# Designing a minibinder for a Barstar family protein

The target is a Barstar family protein from a Clostridiales bacterium.

Target sequence: MNIYLLDGKDMTNRDEAYRVIAREMNLPEWFGNNLDALYDCLSEQSKDTAVIFVNTAIAEENLGEYSEKMLACFRDAAQECGYFFKEKR

Starting binder sequence: GRRPRSEEEWRRLLRQFLRIVARLRRRGLLKVSEEELYEKFREAIEGSKDPQDVVEELIDWIVEQIPEGED

A model of the two together, with the target as the first chain:
Amino acid sequence: MNIYLLDGKDMTNRDEAYRVIAREMNLPEWFGNNLDALYDCLSEQSKDTAVIFVNTAIAEENLGEYSEKMLACFRDAAQECGYFFKEKR
Amino acid sequence: GRRPRSEEEWRRLLRQFLRIVARLRRRGLLKVSEEELYEKFREAIEGSKDPQDVVEELIDWIVEQIPEGED
């Protein structure tokens, strides 16, 4: 099982948010910084995955409504692939 | 799982979880005492046979201990 921690406090803008996600989840170097690429990478995670996303309220402060689109990617991918996703504002 | 988890896998999962706890403490997000954490750990192990289920239960509990964002 791989446990990943994402902290919205580190996500000061879109580029930083993707950099944090890519670093924490060991995403490939060719990872595109967009929602489609994010969803594809999240959907490739195994059932033995746990993702914890804290300070999502701060991510929302920094990214506006884009943060909700990113969270939707996490929720949808985890639900489809059957792995654990926990978020905290 | 289909097969029992090895003791090495238990230790790997535990190390990862404890790293997450340490990161949360350093960021000021977790105020749980070491005694509370140890007690919860013991309870979760007694209640489950699958290491993944134990870790998920512990994550759920840890996240509940993080204070709600207050303004």

All structures and outcomes here are computed rather than measured, with each effect resting on a model's assessment of the predicted interface.

1. What happens with tyrosine in place of the binder's Asp60, which touches target Phe84 and forms a salt bridge with Lys86, and glutamate in place of Val63, which packs against target Lys86 and Lys88? Predicted binding diminishes sharply, and no reliable binding pose emerges. Losing both a charge pair and a nonpolar contact may be responsible. The starting design remains the template, the best design so far, on which each variant is built.

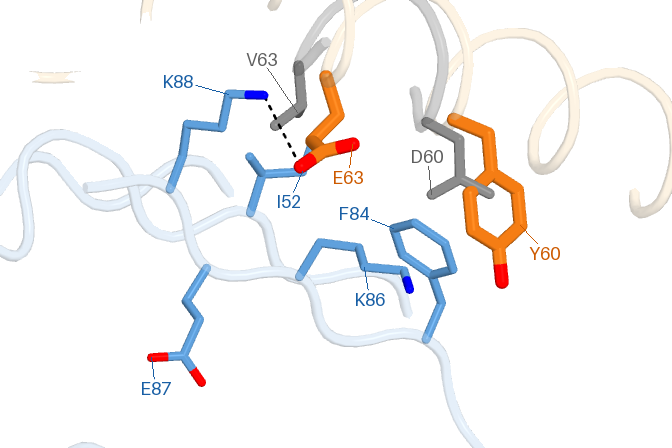
Binder Tyr60 and Glu63 near target Phe84, Lys86 and Lys88, with old side chains gray, new ones orange and target residues blue. These views use one predicted model apiece and draw its polar contacts as dashes; a bond that most other predictions lack is treated as absent in the text.

2. Binder Arg27 forms salt bridges with target Asp7 and Asp10, while Ile66 packs against target Lys88 and hydrogen-bonds to it through the backbone. What follows from lysine in place of Arg27 and valine in place of Ile66? Binding is predicted to stay about the same, and the template stands. Lysine keeps the salt bridges, suggesting that either positive side chain serves. Val66 only grazes target Lys88, while binder Glu68 gains contact with target Arg89.

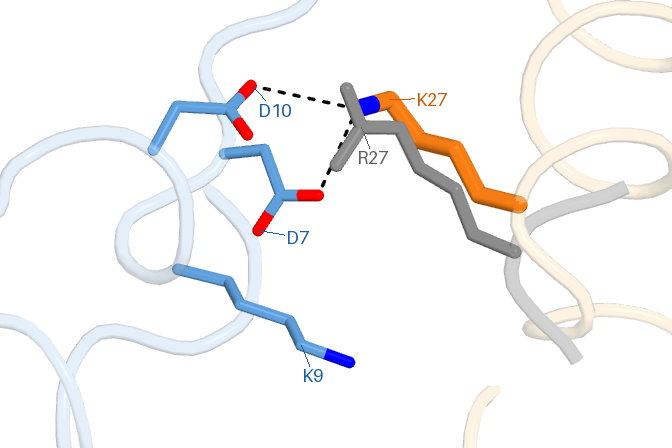
Lysine in place of binder Arg27, beside target Asp7 and Asp10.

3. How does the binder fare with glutamate in place of Phe17, which brushes target Ile3, and methionine in place of Glu56, which lies against target Met1 and Phe84? This variant is predicted to diminish binding and is dropped. Both new residues keep the old contacts, but binder Gln16 shifts away from target Ile3. Putting a charge near that nonpolar side chain may be unfavorable.

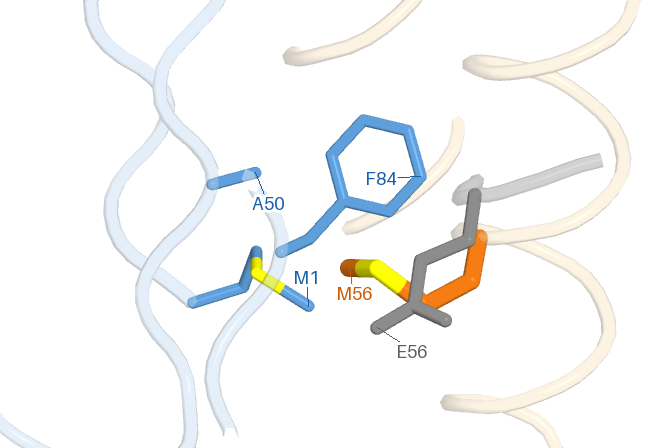
Methionine in place of binder Glu56, with target Met1 and Phe84.

4. Binder Leu13 rests on target Met1, and Val63 on target Lys86 and Lys88. What about arginine in place of Leu13 and isoleucine in place of Val63? The pair is predicted to diminish binding, so the template is kept. Arg13 adds a salt bridge with target Asp48 and Ile63 reaches target Ile52, while binder Gln16 loses its hydrogen bond to the target's Ile3 backbone. These contacts offer no clear explanation.

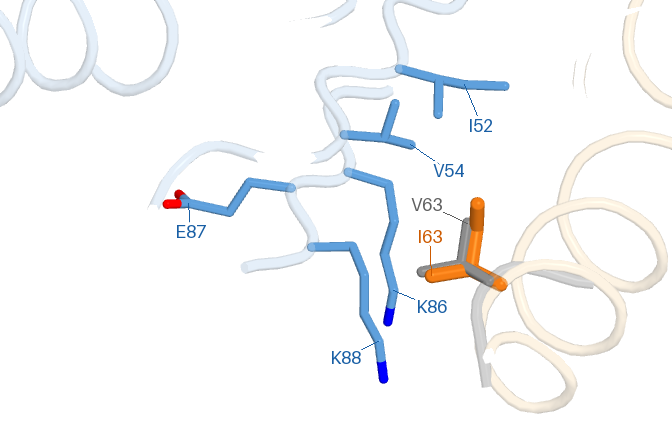
Isoleucine in place of binder Val63, near target Ile52, Lys86 and Lys88.

5. What comes of aspartate in place of binder Glu56, which touches target Met1 and Phe84, and leucine in place of Glu68, which pairs with target Lys88? Predicted binding is essentially unchanged, as is the template. Asp56 keeps only Phe84, and Leu68 gives up the salt bridge. Those contacts may be dispensable, or offset by new packing of binder Phe17 on target Ile3 and binder Ile20 on target Ile52.

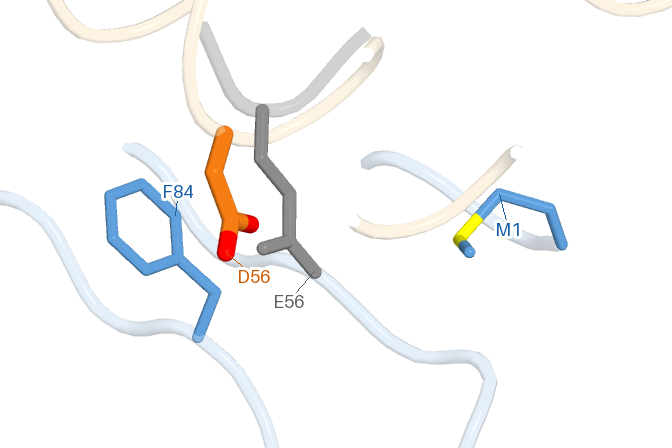
Aspartate in place of binder Glu56, with target Met1 and Phe84.

6. Binder Arg5 has no lasting target contact, whereas Arg23 packs against target Leu5 and forms a salt bridge with Glu24. What do lysine in place of Arg5 and leucine in place of Arg23 do? They are predicted to diminish binding and are discarded. Lys5 stays clear of the target, and Leu23 still touches Leu5 but cannot pair with Glu24, the likeliest cost.

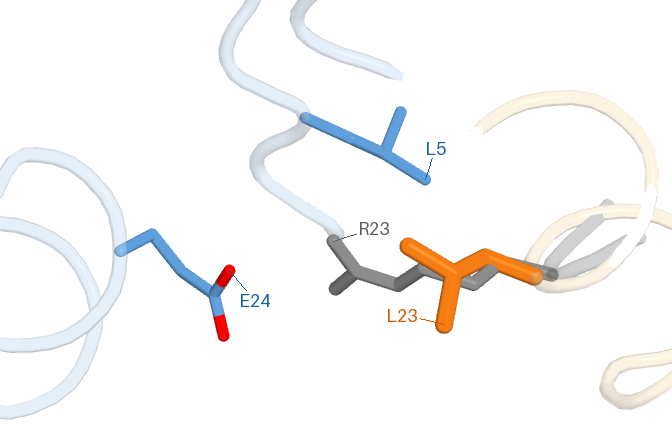
Leucine in place of binder Arg23, near target Leu5 and Glu24.

7. And tyrosine in place of binder Arg23, the partner of target Leu5 and Glu24, with alanine in place of Leu29, which skims target Asp7, Val54 and Asn55? The model predicts greatly diminished binding, and the template stays. The binder shifts: Tyr23 lies on target Ile3 and Leu5, Ala29 grazes Leu5, and binder Gln16 loses its hydrogen bonds to the target backbone. The missing salt bridge and smaller side chain at 29 may both contribute.

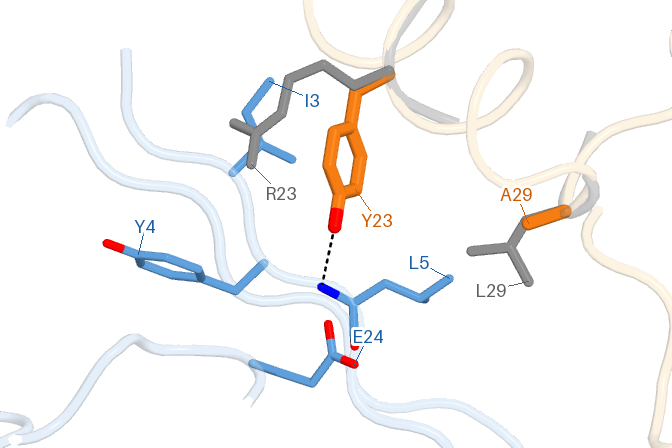
Binder Tyr23 and Ala29 with target Ile3, Leu5 and Glu24, the old binder overlaid on the new pose.

8. Binder Arg23 and Leu24 both touch target Leu5, with the arginine also pairing with target Glu24. What results from glutamate in place of Arg23 and isoleucine in place of Leu24? Binding is predicted to diminish, so neither mutation is kept. Both still reach Leu5, but like charges replace the salt bridge. Every replacement of Arg23 has lost that bridge, suggesting it matters, although none was tested alone.

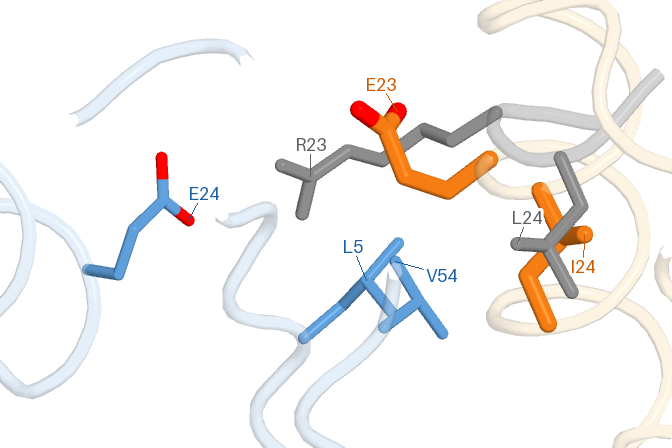
Binder Glu23 and Ile24 near target Leu5, Glu24 and Val54.

9. What is the effect of arginine in place of binder Asp60, which contacts target Phe84 and Lys86, and tyrosine in place of Pro67, which brushes target Lys88? Together they are predicted to diminish binding, leaving the template as it was. Tyr67 hydrogen-bonds to target Asn55 and the Lys88 backbone and packs against Lys88 and Arg89. However, Arg60 puts a positive charge beside Lys86, which probably outweighs those gains.

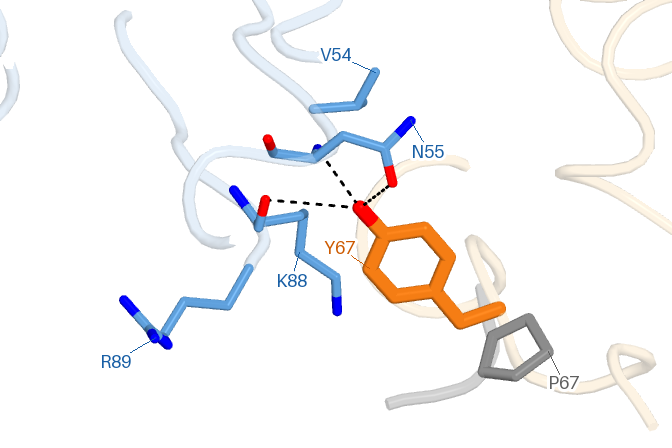
Tyrosine in place of binder Pro67, with target Asn55, Lys88 and Arg89.

10. Binder Glu56 touches target Met1 and Phe84, and Ile59 packs against target Ile52 and Phe84. What if there is glutamine in place of each? Predicted binding diminishes steeply, with no dependable pose, and the variant is dropped. A polar amide at 59 is the likelier culprit, since it would suit those hydrophobic neighbors poorly.

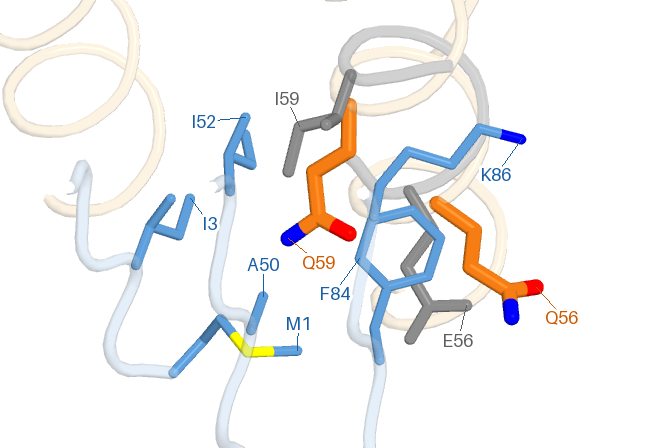
Binder Gln56 and Gln59 near target Met1, Ile52 and Phe84.

11. Binder Gln16 hydrogen-bonds to the backbone of target Met1 and Ile3 and packs against Ile3, while Ile20 touches target Ile3 and Leu5. How do histidine in place of Gln16 and methionine in place of Ile20 perform? They are predicted to diminish binding, and the template holds. His16 packs against Met1 and Ile3 but hydrogen-bonds only to Met1, and Met20 loses Leu5. A poorer fit along this target strand is plausible.

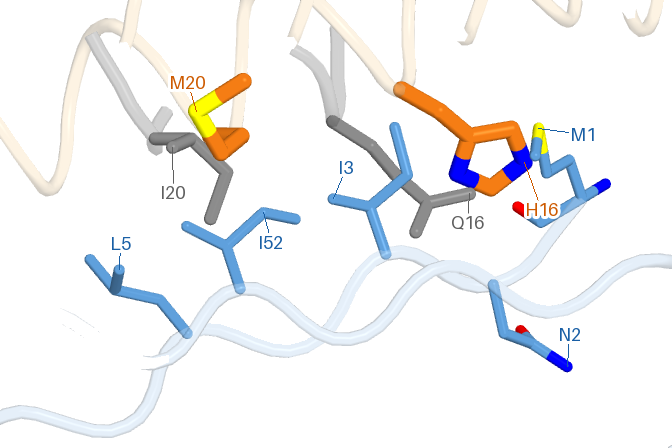
Binder His16 and Met20 beside target Met1, Ile3 and Leu5.

12. What about leucine in place of binder Ile59, which rests on target Ile52 and Phe84, and serine in place of Glu70, a loop residue without stable target contact? This variant is predicted to boost binding and becomes the template. Leu59 keeps the old contacts and adds target Ile3, while Ser70 merely grazes target Ala57 and Arg89. Leucine's branching may fill the hydrophobic patch better, though its effect is not isolated.

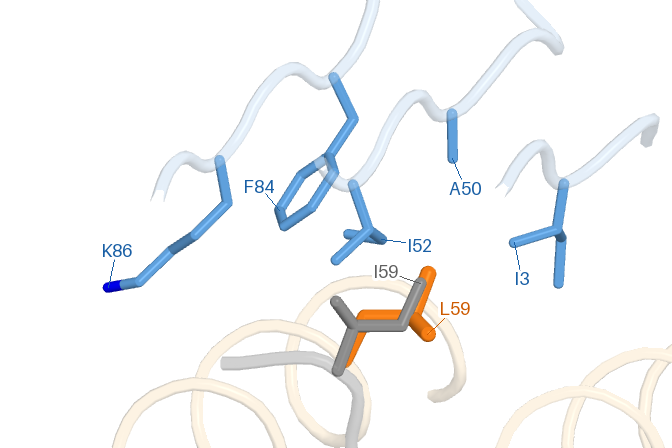
Leucine in place of binder Ile59, among target Ile3, Ile52 and Phe84.

13. Binder Leu13 touches target Met1, and Leu59 touches target Ile3, Ile52 and Phe84. What happens with phenylalanine in place of both? Binding is predicted to diminish greatly, so the leucines stay. Phe13 adds target Ile3, and Phe59 gains target Met1 and Ala50 but loses Phe84. The rings may be too bulky to let the helices settle.

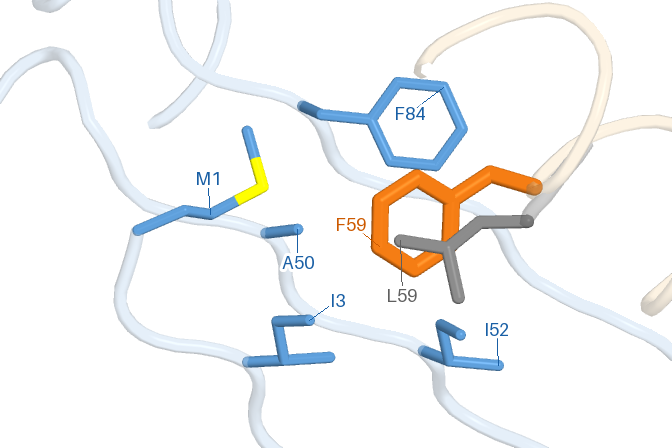
Phenylalanine in place of binder Leu59, with target Met1, Ile3, Ala50, Ile52 and Phe84.

14. In this template, binder Ile20 touches target Ile3, and Glu64 forms a salt bridge with target Lys86. What do leucine in place of Ile20 and glutamine in place of Glu64 bring? The mutations are predicted to diminish binding and are set aside. Leu20 reaches target Ile3, Leu5 and Ile52, but binder Leu59 loses Ile52, and Gln64 only skims target Lys88. Displaced packing or the lost charge pair could be responsible.

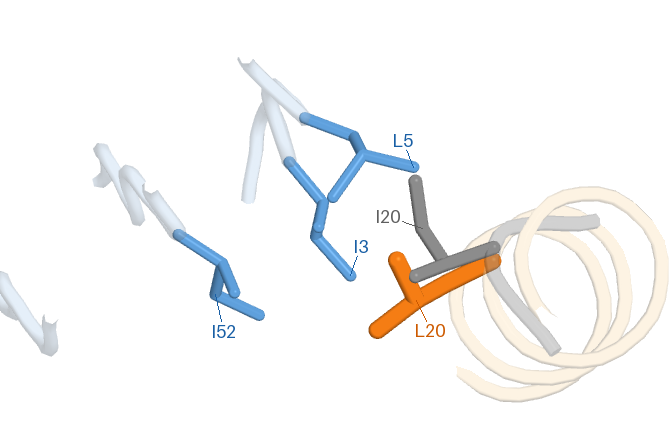
Leucine in place of binder Ile20, near target Ile3, Leu5 and Ile52.

15. How about lysine in place of binder Arg12, now just brushing target Met1, and methionine in place of Leu59, which contacts target Ile3, Ile52 and Phe84? A large drop in binding is predicted, and the template is retained. Lys12 makes no lasting contact, and Met59 loses Ile3. Shape probably matters at 59 as well as hydrophobicity, though these modest contact changes hardly explain so large an effect.

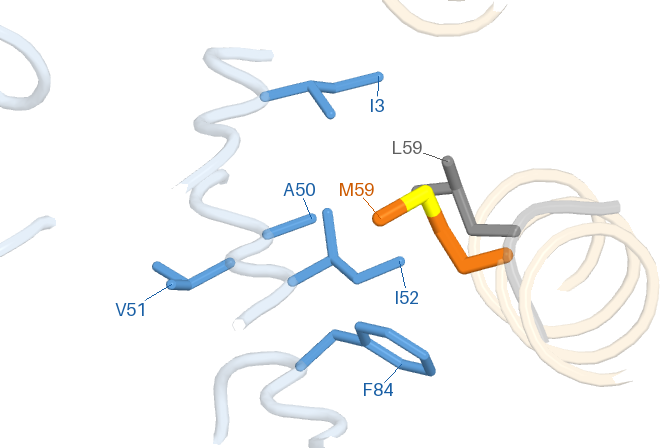
Methionine in place of binder Leu59, with target Ile3, Ile52 and Phe84.

16. Binder Gln16 now hydrogen-bonds to the target's Met1 backbone and touches Ile3. Binder Gln52 touches target Met1 and Asp48 and hydrogen-bonds to the Lys47 backbone. What follows from alanine in place of Gln16 and arginine in place of Gln52? The pair is predicted to boost binding and is carried forward. Ala16 still touches Ile3, while Arg52 hydrogen-bonds to the backbone of target Lys47 and Gly82 and packs against Phe84. Binder Ile20 regains target Leu5, and Ile66 reaches target Val54. Arginine's reach and alanine's compactness may both help, and Gln16's hydrogen bonds appear dispensable.

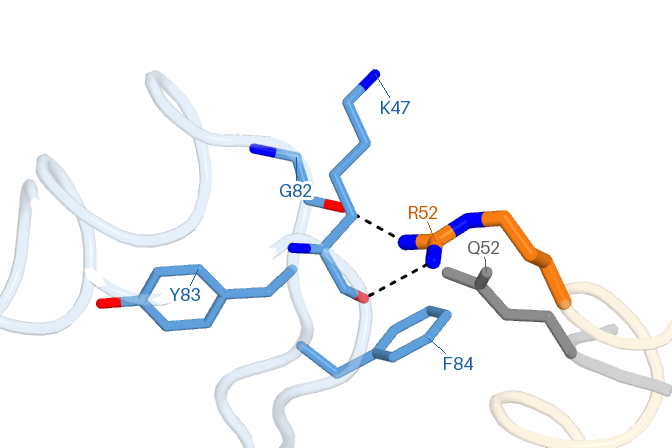
Arginine in place of binder Gln52, with target Lys47, Gly82 and Phe84, the old binder overlaid on the new pose.

This last variant is the best overall, carrying Ala16, Arg52, Leu59 and Ser70. It has a confidently modelled interface and is predicted to bind far better than the starting design.

Final binder sequence: GRRPRSEEEWRRLLRAFLRIVARLRRRGLLKVSEEELYEKFREAIEGSKDPRDVVEELLDWIVEQIPEGSD

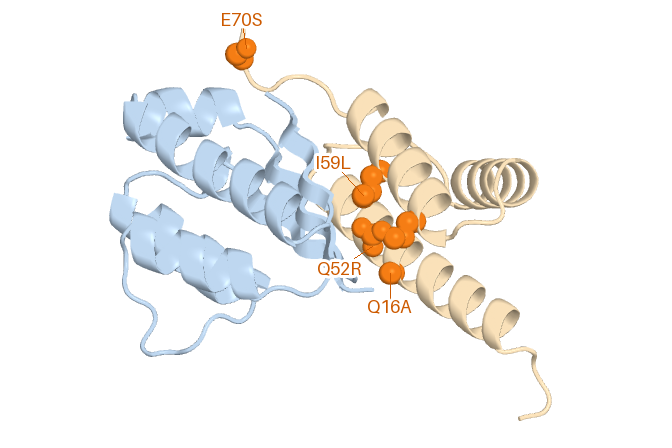
The final complex, with the target pale blue, the binder pale orange and side chains that differ from the start as orange spheres.

What does this target want from a binder? The predictions favor nonpolar side chains over its strands: binder Leu13, Ala16, Phe17, Ile20 and Leu24 along target Met1, Ile3 and Leu5, and binder Val55 and Leu59 against target Phe84, with Leu59 also reaching Ala50 and Ile52. Binder Val63 and Ile66 hold target Lys88 through packing and backbone hydrogen bonds.

Around this core, they favor arginine at binder position 23 for target Glu24, arginine or lysine at 27 for target Asp7 and Asp10, acidic residues such as Asp60 near target Lys86, and arginine at 52 to reach the target backbone. Since the mutations came in pairs, each preference is an inference. The predictions argue against polar, aromatic or unbranched side chains at 59, removing or reversing the charges at 23 and 60, and assuming that extra contacts alone will boost binding.